# A nanobody against an EF-Tu/EF1A C-terminal domain protein

The target is a Hymenobacter protein annotated as containing the C-terminal domain of translation elongation factor EF-Tu/EF1A. Its site combines short stretches of strand with loops rich in proline and acidic residues.

Target sequence: MKNSETKRLELDFTCSLPEVRLRPGLRTSVWAEDAPEYCTPCEFQQVAGSSAPVRVKVVVLDPDDRITERYVHATFYFGHPGRIVGYGQLVALVGEED

Starting nanobody: EVQLVESGGGLVQPGGSLRLSCAASGRIDRSYAMGWFRQAPGQEREFVALISWTGKTTDYSDSAKGRFTISRDNAKNTVYLQMNSLKPEDTGVYFCAALSLRRDGYDYWGQGTQVTVSS

Predicted structure:
């Protein structure tokens, strides 16, 4: 993913599929519940905790700057193609990690 | 109901190119992403490429990156996979899919088109 076209999201995430191993490096698609047409790739960067909801940080491709602060508290779905693996509420857009 | 029909498969030598097409009948809307998957004999079906409804974002498997390009033409209700620099490892049946982005949605799959990369 190109850095100039990415956003970093912090979410409270619930995994819906028990067979999915939630860990850094997991790649899925992500979309806001009300905007599936902007479905876009993402990668989990941090997974903190072991019981739902789990605090996660993800990097998403957002070249048109569609994910803005107005989406804080909105529900996002996460999935591998054809299969929703979980959902989360956006806590914050976060700056680049050191 | 939605039906997906793939075409464009065939026999090609290593290093060759093929362009797959997937024509959809019925209504596909903004709640679907379109994708290509492939399956070799004795293997599980694997992800190849995905394109959003708007066409603005795409994703590829590691094996497809740099060689394959997914695109779509919503006016023709058609999705394409341009496959370049084909390798014997790309051999398999390629399936088009309309993948629901709703929790309770139904996914649609094509019947597949055979791609064989062999000298």
């Amino acid at each position: 993913m190109k850095n100039s076209e990415t956003k970093r999201l912090e979410l409270d995430f619930t995994c819906s599929l028990p067979e999915v191993r939630l860990r850094p490096g997991l790649r899925t698609s992500v979309w806001a519940e009300d905007a599936p047409e902007y479905c876009t790739p993402c990668e989990f960067q941090q997974v903190a905790g072991s019981s739902a909801p789990v605090r996660v940080k993800v990097v998403v491709l957002d070249p048109d700057d569609r994910i803005t602060e107005r989406y804080v508290h909105a529900t996002f779905y996460f999935g591998h193609p054809g299969r929703i693996v979980g959902y989360g509420q956006l806590v914050a857009l976060v700056g680049e990690e050191d | 109901e939605v039906q997906l029909v793939e075409s464009g498969g065939g026999l090609v030598q290593p290093g060759g190119s093929l362009r797959l097409s997937c024509a959809a009948s019925g209504r596909i809307d903004r709640s679907y992403a379109m994708g290509w998957f492939r399956q070799a004999p004795g293997q599980e079906r694997e992800f190849v490429a995905l394109i959003s409804w708007t066409g603005k974002t795409t994703d590829y498997s590691d094996s497809a990156k740099g060689r394959f390009t997914i695109s779509r033409d919503n006016a023709k209700n058609t999705v394409y996979l341009q496959m370049n620099s084909l390798k014997p490892e790309d051999t398999g049946v390629y399936f088009c899919a309309a993948l629901s982005l709703r929790r309770d949605g139904y996914d649609y799959w094509g019947q597949g088109t055979q791609v064989t990369v062999s000298s």

Every structure here was predicted, and every verdict on binding came from scoring those models, not from experiment. Numbering runs sequentially along each chain, with no antibody scheme. Each mutant was built on, and compared with, the best nanobody so far, called the parent.

## The Pro81–Gly82 patch and CDR3

The first mutant, L50K+D107S, changed CDR2's Leu50, which rested on target Pro81, and CDR3's Asp107, which lay against target Gly82. Computed binding went down sharply, and the nanobody could not be placed reliably. Burying a charge beside a proline ring may have been costly, though neither mutation was tested alone.

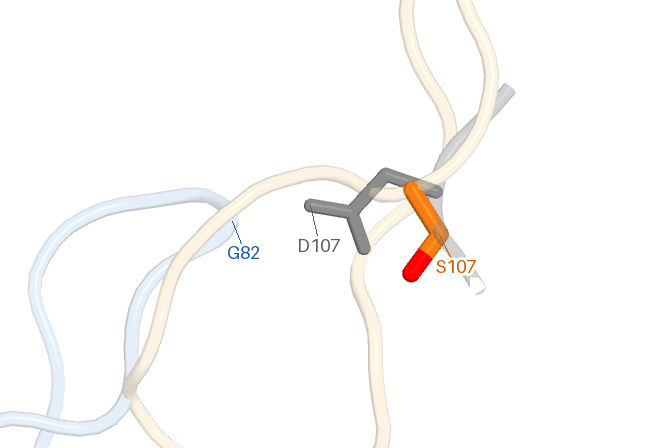
D107S near target Gly82, overlaid on the parent's pose, with the old side chain gray, the new one orange and target residues blue. In every panel, a dashed line is a polar contact in that particular model; the text follows the consensus of the predictions, so the two can differ.

S100A removed the hydroxyl of a CDR3 serine that had no consistent target contact. It was predicted to be very harmful. The binding mode became uncertain, which the contacts did not explain.

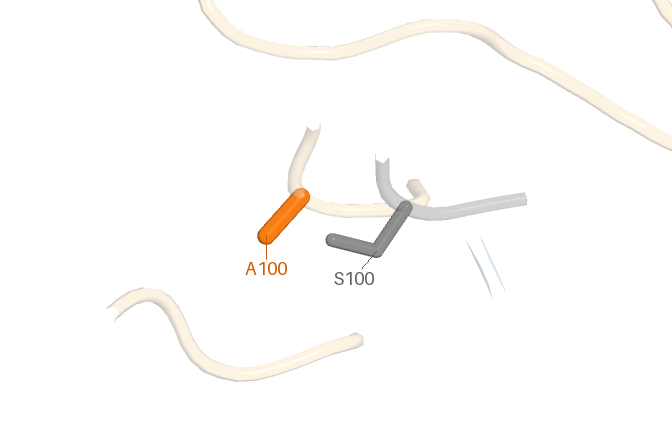
S100A, with no target residue near enough to draw.

L99N+R102G replaced Leu99, which covered target Pro81 and Gly82, and Arg102, which grazed target Ile84. The mutant was far inferior by the score and had no dependable placement. A polar amide may have suited the nonpolar patch poorly, or glycine may have loosened CDR3.

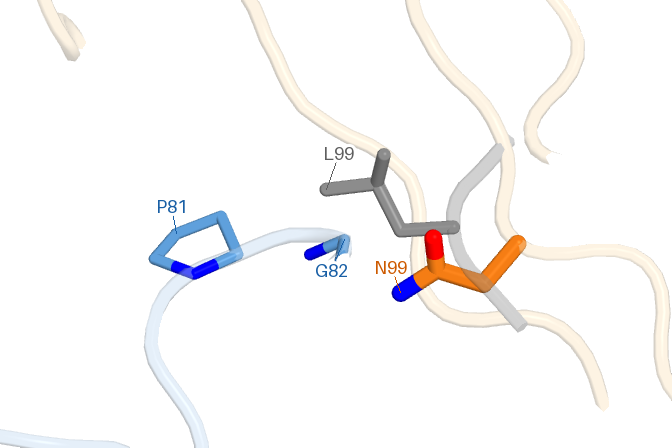
L99N on the parent's pose, beside target Pro81 and Gly82.

S31A+L99V shortened that same leucine and altered CDR1's Ser31, which brushed target Pro36. Computed binding fell steeply. With no trustworthy model of the complex, the loss could not be assigned to either mutation.

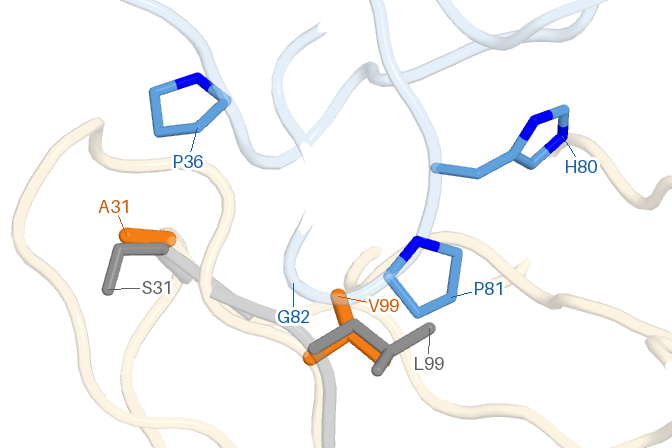
L99V and S31A with target Pro36, His80, Pro81 and Gly82.

L50F put an aromatic ring in place of the leucine on target Pro81. This was predicted to be strongly harmful, leaving the docking unresolved. Phenylalanine is also hydrophobic, so size or shape was the likely problem.

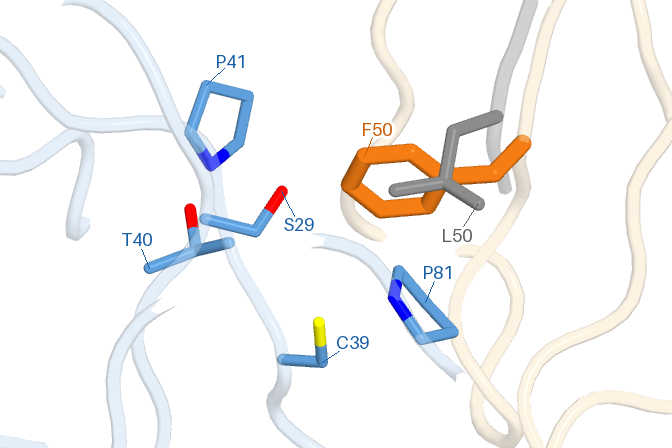
L50F among target Ser29, Cys39, Thr40, Pro41 and Pro81.

## Around the Pro36–Tyr38 loop

S31P+S100A+L101K changed Ser31, at the edge of target Pro36, the contact-free Ser100, and Leu101. That leucine touched the target's Trp31, Pro36 and Cys39 and made a backbone hydrogen bond to Trp31. Computed binding went up greatly, and this mutant became the parent.

The pose shifted. Pro31 met target Glu37, Ala100 skimmed target Pro36, and Lys101 lay along target Asp34 and Pro36. The nanobody's Ala33 reached target Glu37 and Cys39, and its Phe47 reached target His80, while its Arg30 lost hydrogen bonds to the target backbone. Proline may have stiffened CDR1, and lysine may have suited the acidic loop, but neither was isolated. S100A had scored badly alone, so its effect seemed to depend on context.

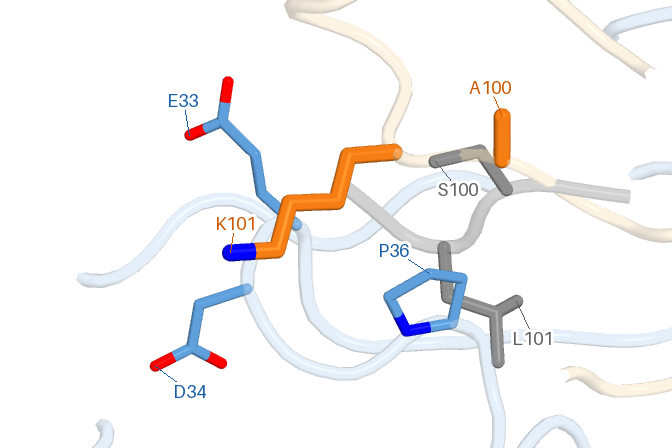
L101K and S100A near target Glu33, Asp34 and Pro36, with the old binder laid onto the new pose.

S52T+T58W enlarged two CDR2 residues: Ser52, set against target Tyr38, and Thr58, just touching target Pro41. By the score it was much inferior, and no clear binding mode emerged. Either added bulk could have crowded the interface.

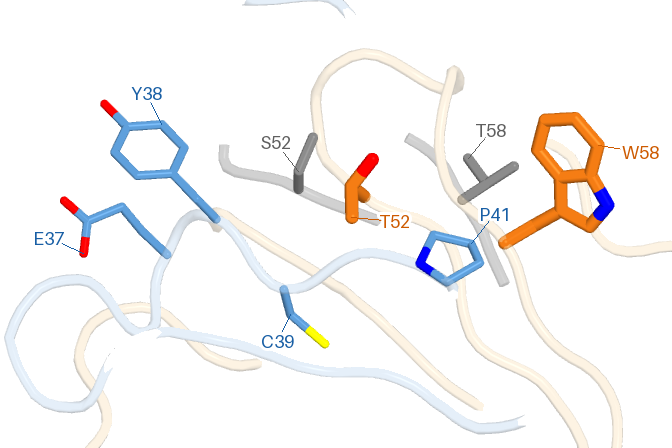
S52T and T58W with target Glu37, Tyr38, Cys39 and Pro41.

T58I+L99V revisited Thr58 along with Leu99, which now contacted the target's Trp31, Pro36, Cys39 and Pro81. The pair was predicted to be helpful and was carried forward. Ile58 still only grazed target Pro41, and Val99 kept just the two prolines. The nanobody's Thr54 lost a hydrogen bond to target Asp64, and its Lys56 left target Pro63. These contacts did not explain the gain, but valine, earlier part of a losing pair, was evidently acceptable in this setting.

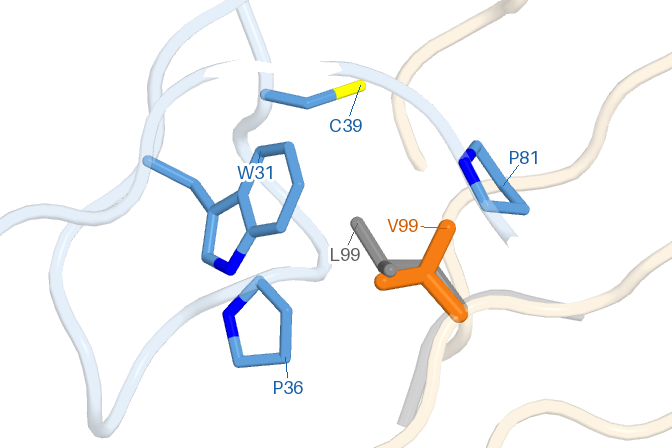
L99V with target Trp31, Pro36, Cys39 and Pro81.

P31I+L50F exchanged Pro31, on target Glu37, and Leu50, now against target Cys39 and Pro81. Computed binding dropped heavily, with no credible pose. This echoed L50F alone, although losing the proline may also have mattered.

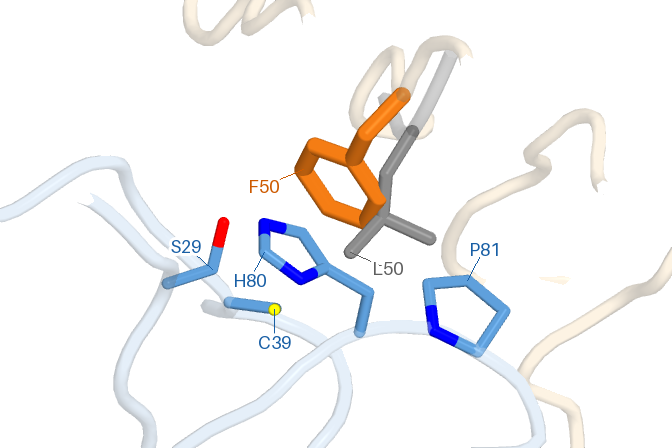
L50F with target Ser29, Cys39, His80 and Pro81.

P31R+S52R+W53D placed charges at Pro31 and Trp53, both against target Glu37, and at Ser52, beside target Tyr38. Trp53 also shared a backbone hydrogen bond with that glutamate. The combination was predicted to be severely harmful, and its placement was uncertain. Aspartate might have been repelled by the glutamate, and the arginines might not have fitted.

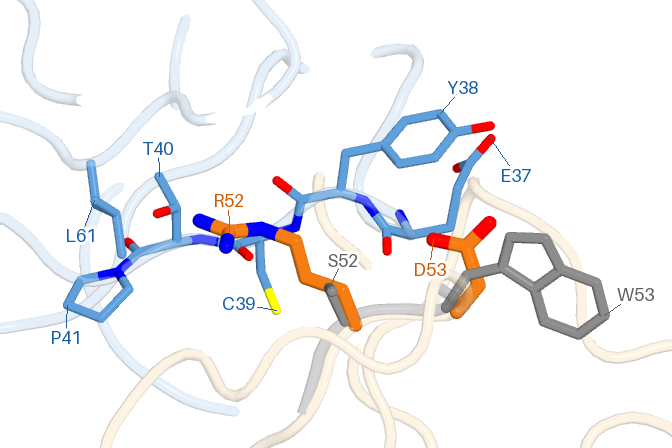
S52R and W53D on the parent's pose, near target Glu37 to Pro41 and Leu61.

A33M+T54D altered Ala33, which touched target Glu37, and Thr54, which leaned on target Tyr38. It proved far inferior by the score and gave no reliable complex. Methionine may have been too long, or aspartate unwelcome near the acidic loops.

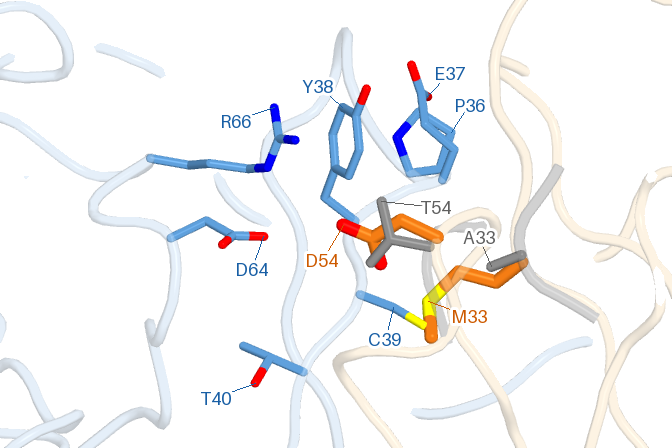
A33M and T54D on the parent's pose, near target Pro36 to Thr40, Asp64 and Arg66.

## The Ser29–His80 pair and the edge of CDR3

D59I+V99A replaced Asp59, which hydrogen-bonded to target Ser29 and His80 and touched target Pro41, and Val99, which bridged target Pro36 and Pro81. Computed binding went far down, and the pose was poorly defined. Isoleucine cannot make those hydrogen bonds, and alanine would cover less of the prolines; either could have mattered.

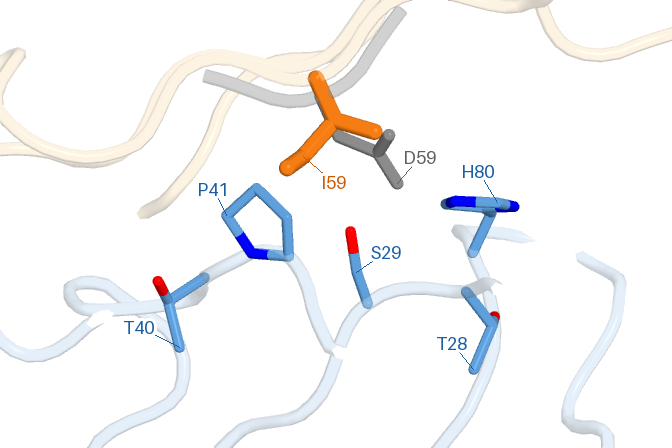
D59I on the parent's pose, with target Thr28, Ser29, Thr40, Pro41 and His80.

D59K+A100N reversed that aspartate's charge and enlarged Ala100, which lightly touched target Pro36. The mutant was predicted to be highly harmful and could not be docked with confidence. Both Asp59 replacements removed a hydrogen-bond acceptor, a plausible common cause, though each came with another mutation.

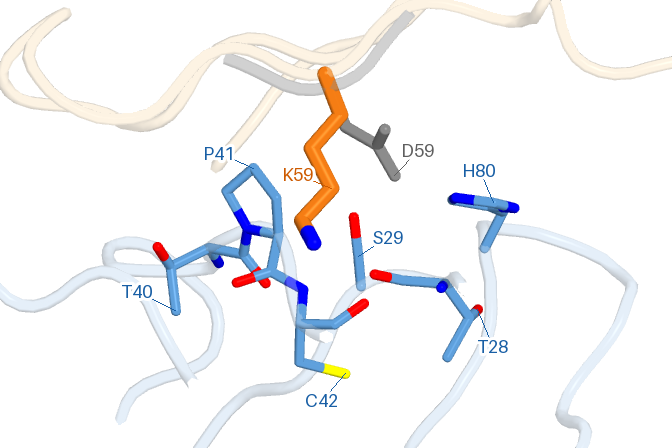
D59K on the parent's pose, near target Ser29, Pro41 and His80.

K101I swapped the lysine resting on target Pro36 for a branched hydrophobic residue. Superior by the score, it became the parent. Ile101 itself made no lasting target contact. The nanobody's Arg30 gained a salt bridge to target Glu37, while its Arg102 and Asp107 lost contacts with target Tyr77 and Pro81, respectively. The benefit was probably indirect, perhaps through loop shape, and the lysine's charge was apparently dispensable.

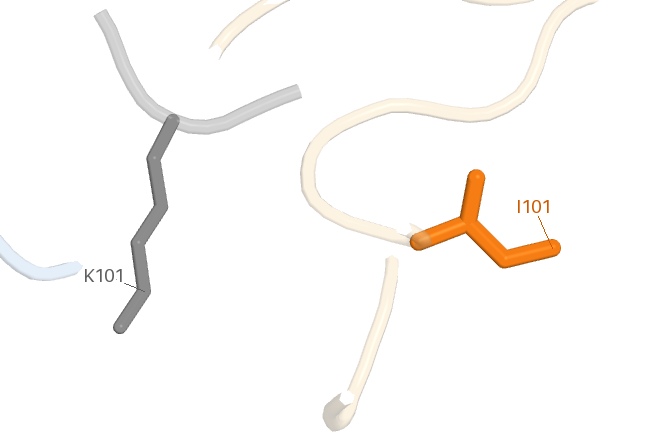
K101I, with the old binder laid onto the new pose and no target residue near enough to draw.

## The acidic rim and Tyr38

R30Y+A33R+T57M changed Arg30, salt-bridged to target Glu37, and Ala33, against the same glutamate. It also replaced Thr57, which hydrogen-bonded to the backbone of target Cys39 and touched target Thr40 and Pro63. Computed binding declined drastically, leaving no convincing pose. Lost polar contacts and added bulk were both plausible causes.

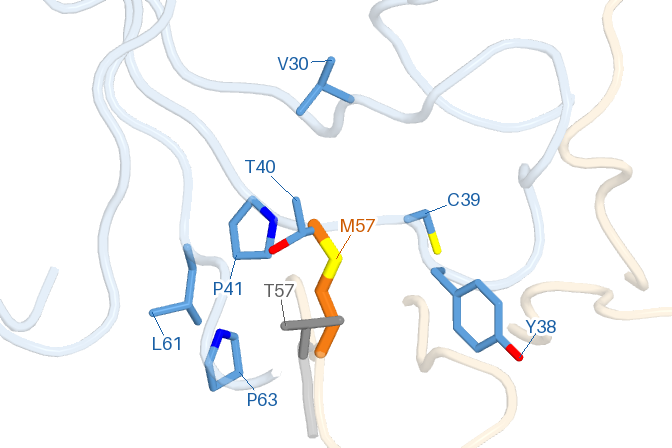
T57M on the parent's pose, near target Cys39, Thr40, Leu61 and Pro63.

R30K+A100S+D107A altered the salt-bridging Arg30 and two marginal residues: Ala100, near target Pro36 and Glu37, and Asp107, near target Pro81 and Gly82. This was much inferior by the score. Lys30 held no stable contact, and Ser100 merely brushed target Pro36. Ala107 settled on target Pro81, and the nanobody's Phe37 reached target His80. Those gains may not have repaid the lost salt bridge, which arginine's longer, broader side chain perhaps made more easily.

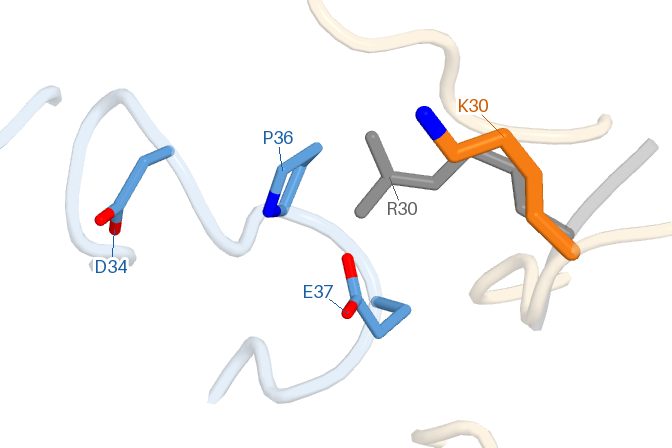
R30K with target Asp34, Pro36 and Glu37.

K56A truncated a CDR2 lysine that lay against target Asp64 and formed a salt bridge with it. On its own, it was predicted to be very harmful, and the placement became unreliable. That charge pair probably helped anchor CDR2.

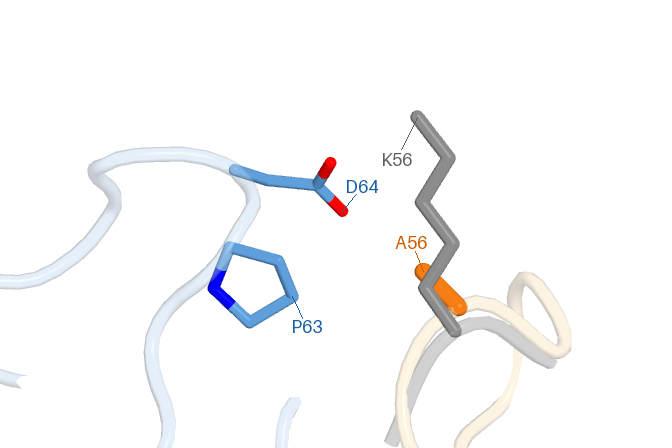
K56A with target Pro63 and Asp64.

I51V+S52R changed Ile51, which had no regular target contact, and Ser52, next to target Tyr38. Computed binding went down a long way, with no settled pose. Every mutant that enlarged Ser52 had lost, suggesting a tight space, though none isolated that change.

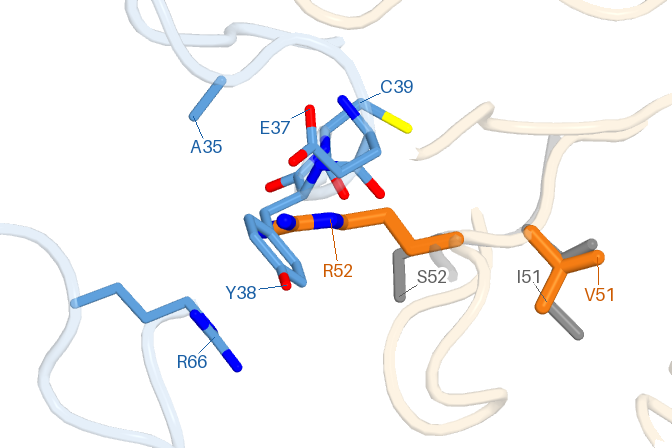
S52R and I51V on the parent's pose, near target Ala35, Glu37, Tyr38, Cys39 and Arg66.

## The interface as a whole

The best design carried S31P+T58I+L99V+S100A+L101I. It was far superior to the starting nanobody by the score, and its interface was predicted with confidence.

Final nanobody: EVQLVESGGGLVQPGGSLRLSCAASGRIDRPYAMGWFRQAPGQEREFVALISWTGKTIDYSDSAKGRFTISRDNAKNTVYLQMNSLKPEDTGVYFCAAVAIRRDGYDYWGQGTQVTVSS

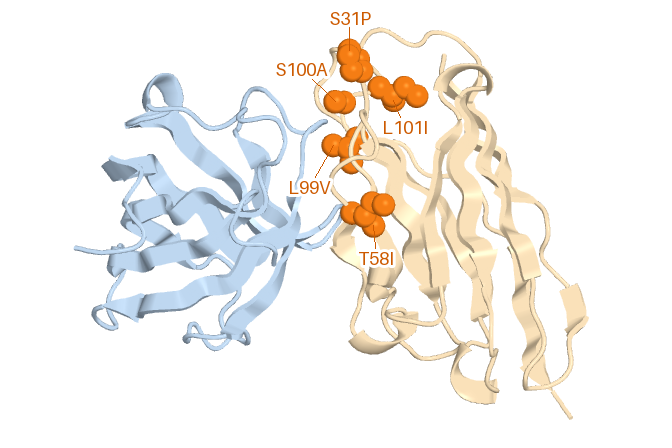
The final complex, with the target pale blue, the nanobody pale orange and side chains that differ from the start as orange spheres.

The predictions favored positive charges facing the target's acidic rim: the nanobody's Arg30 for Glu37 and its Lys56 for Asp64. They also favored keeping the nanobody's polar anchors, with Asp59 bonded to target Ser29 and His80, and Thr57 to the backbone of target Cys39. Framework Asp62 paired with target Arg27, although it was never varied.

Against the target's Pro36 and Pro81, the models preferred moderate aliphatic side chains, with the nanobody's Val99 touching both and its Leu50 touching Pro81. Along target Glu37 and Tyr38, they favored the compact binder residues Pro31, Ala33, Ser52 and Thr54 beside the aromatic Trp53. Isoleucine outscored lysine at binder position 101, despite making no steady contact.

The clearest nanobody changes to avoid were phenylalanine at position 50 and loss of Lys56, each predicted to be harmful alone. Enlarging position 33 or 52 and replacing Arg30 or Asp59 also looked unfavorable, though that evidence came only from combined mutations.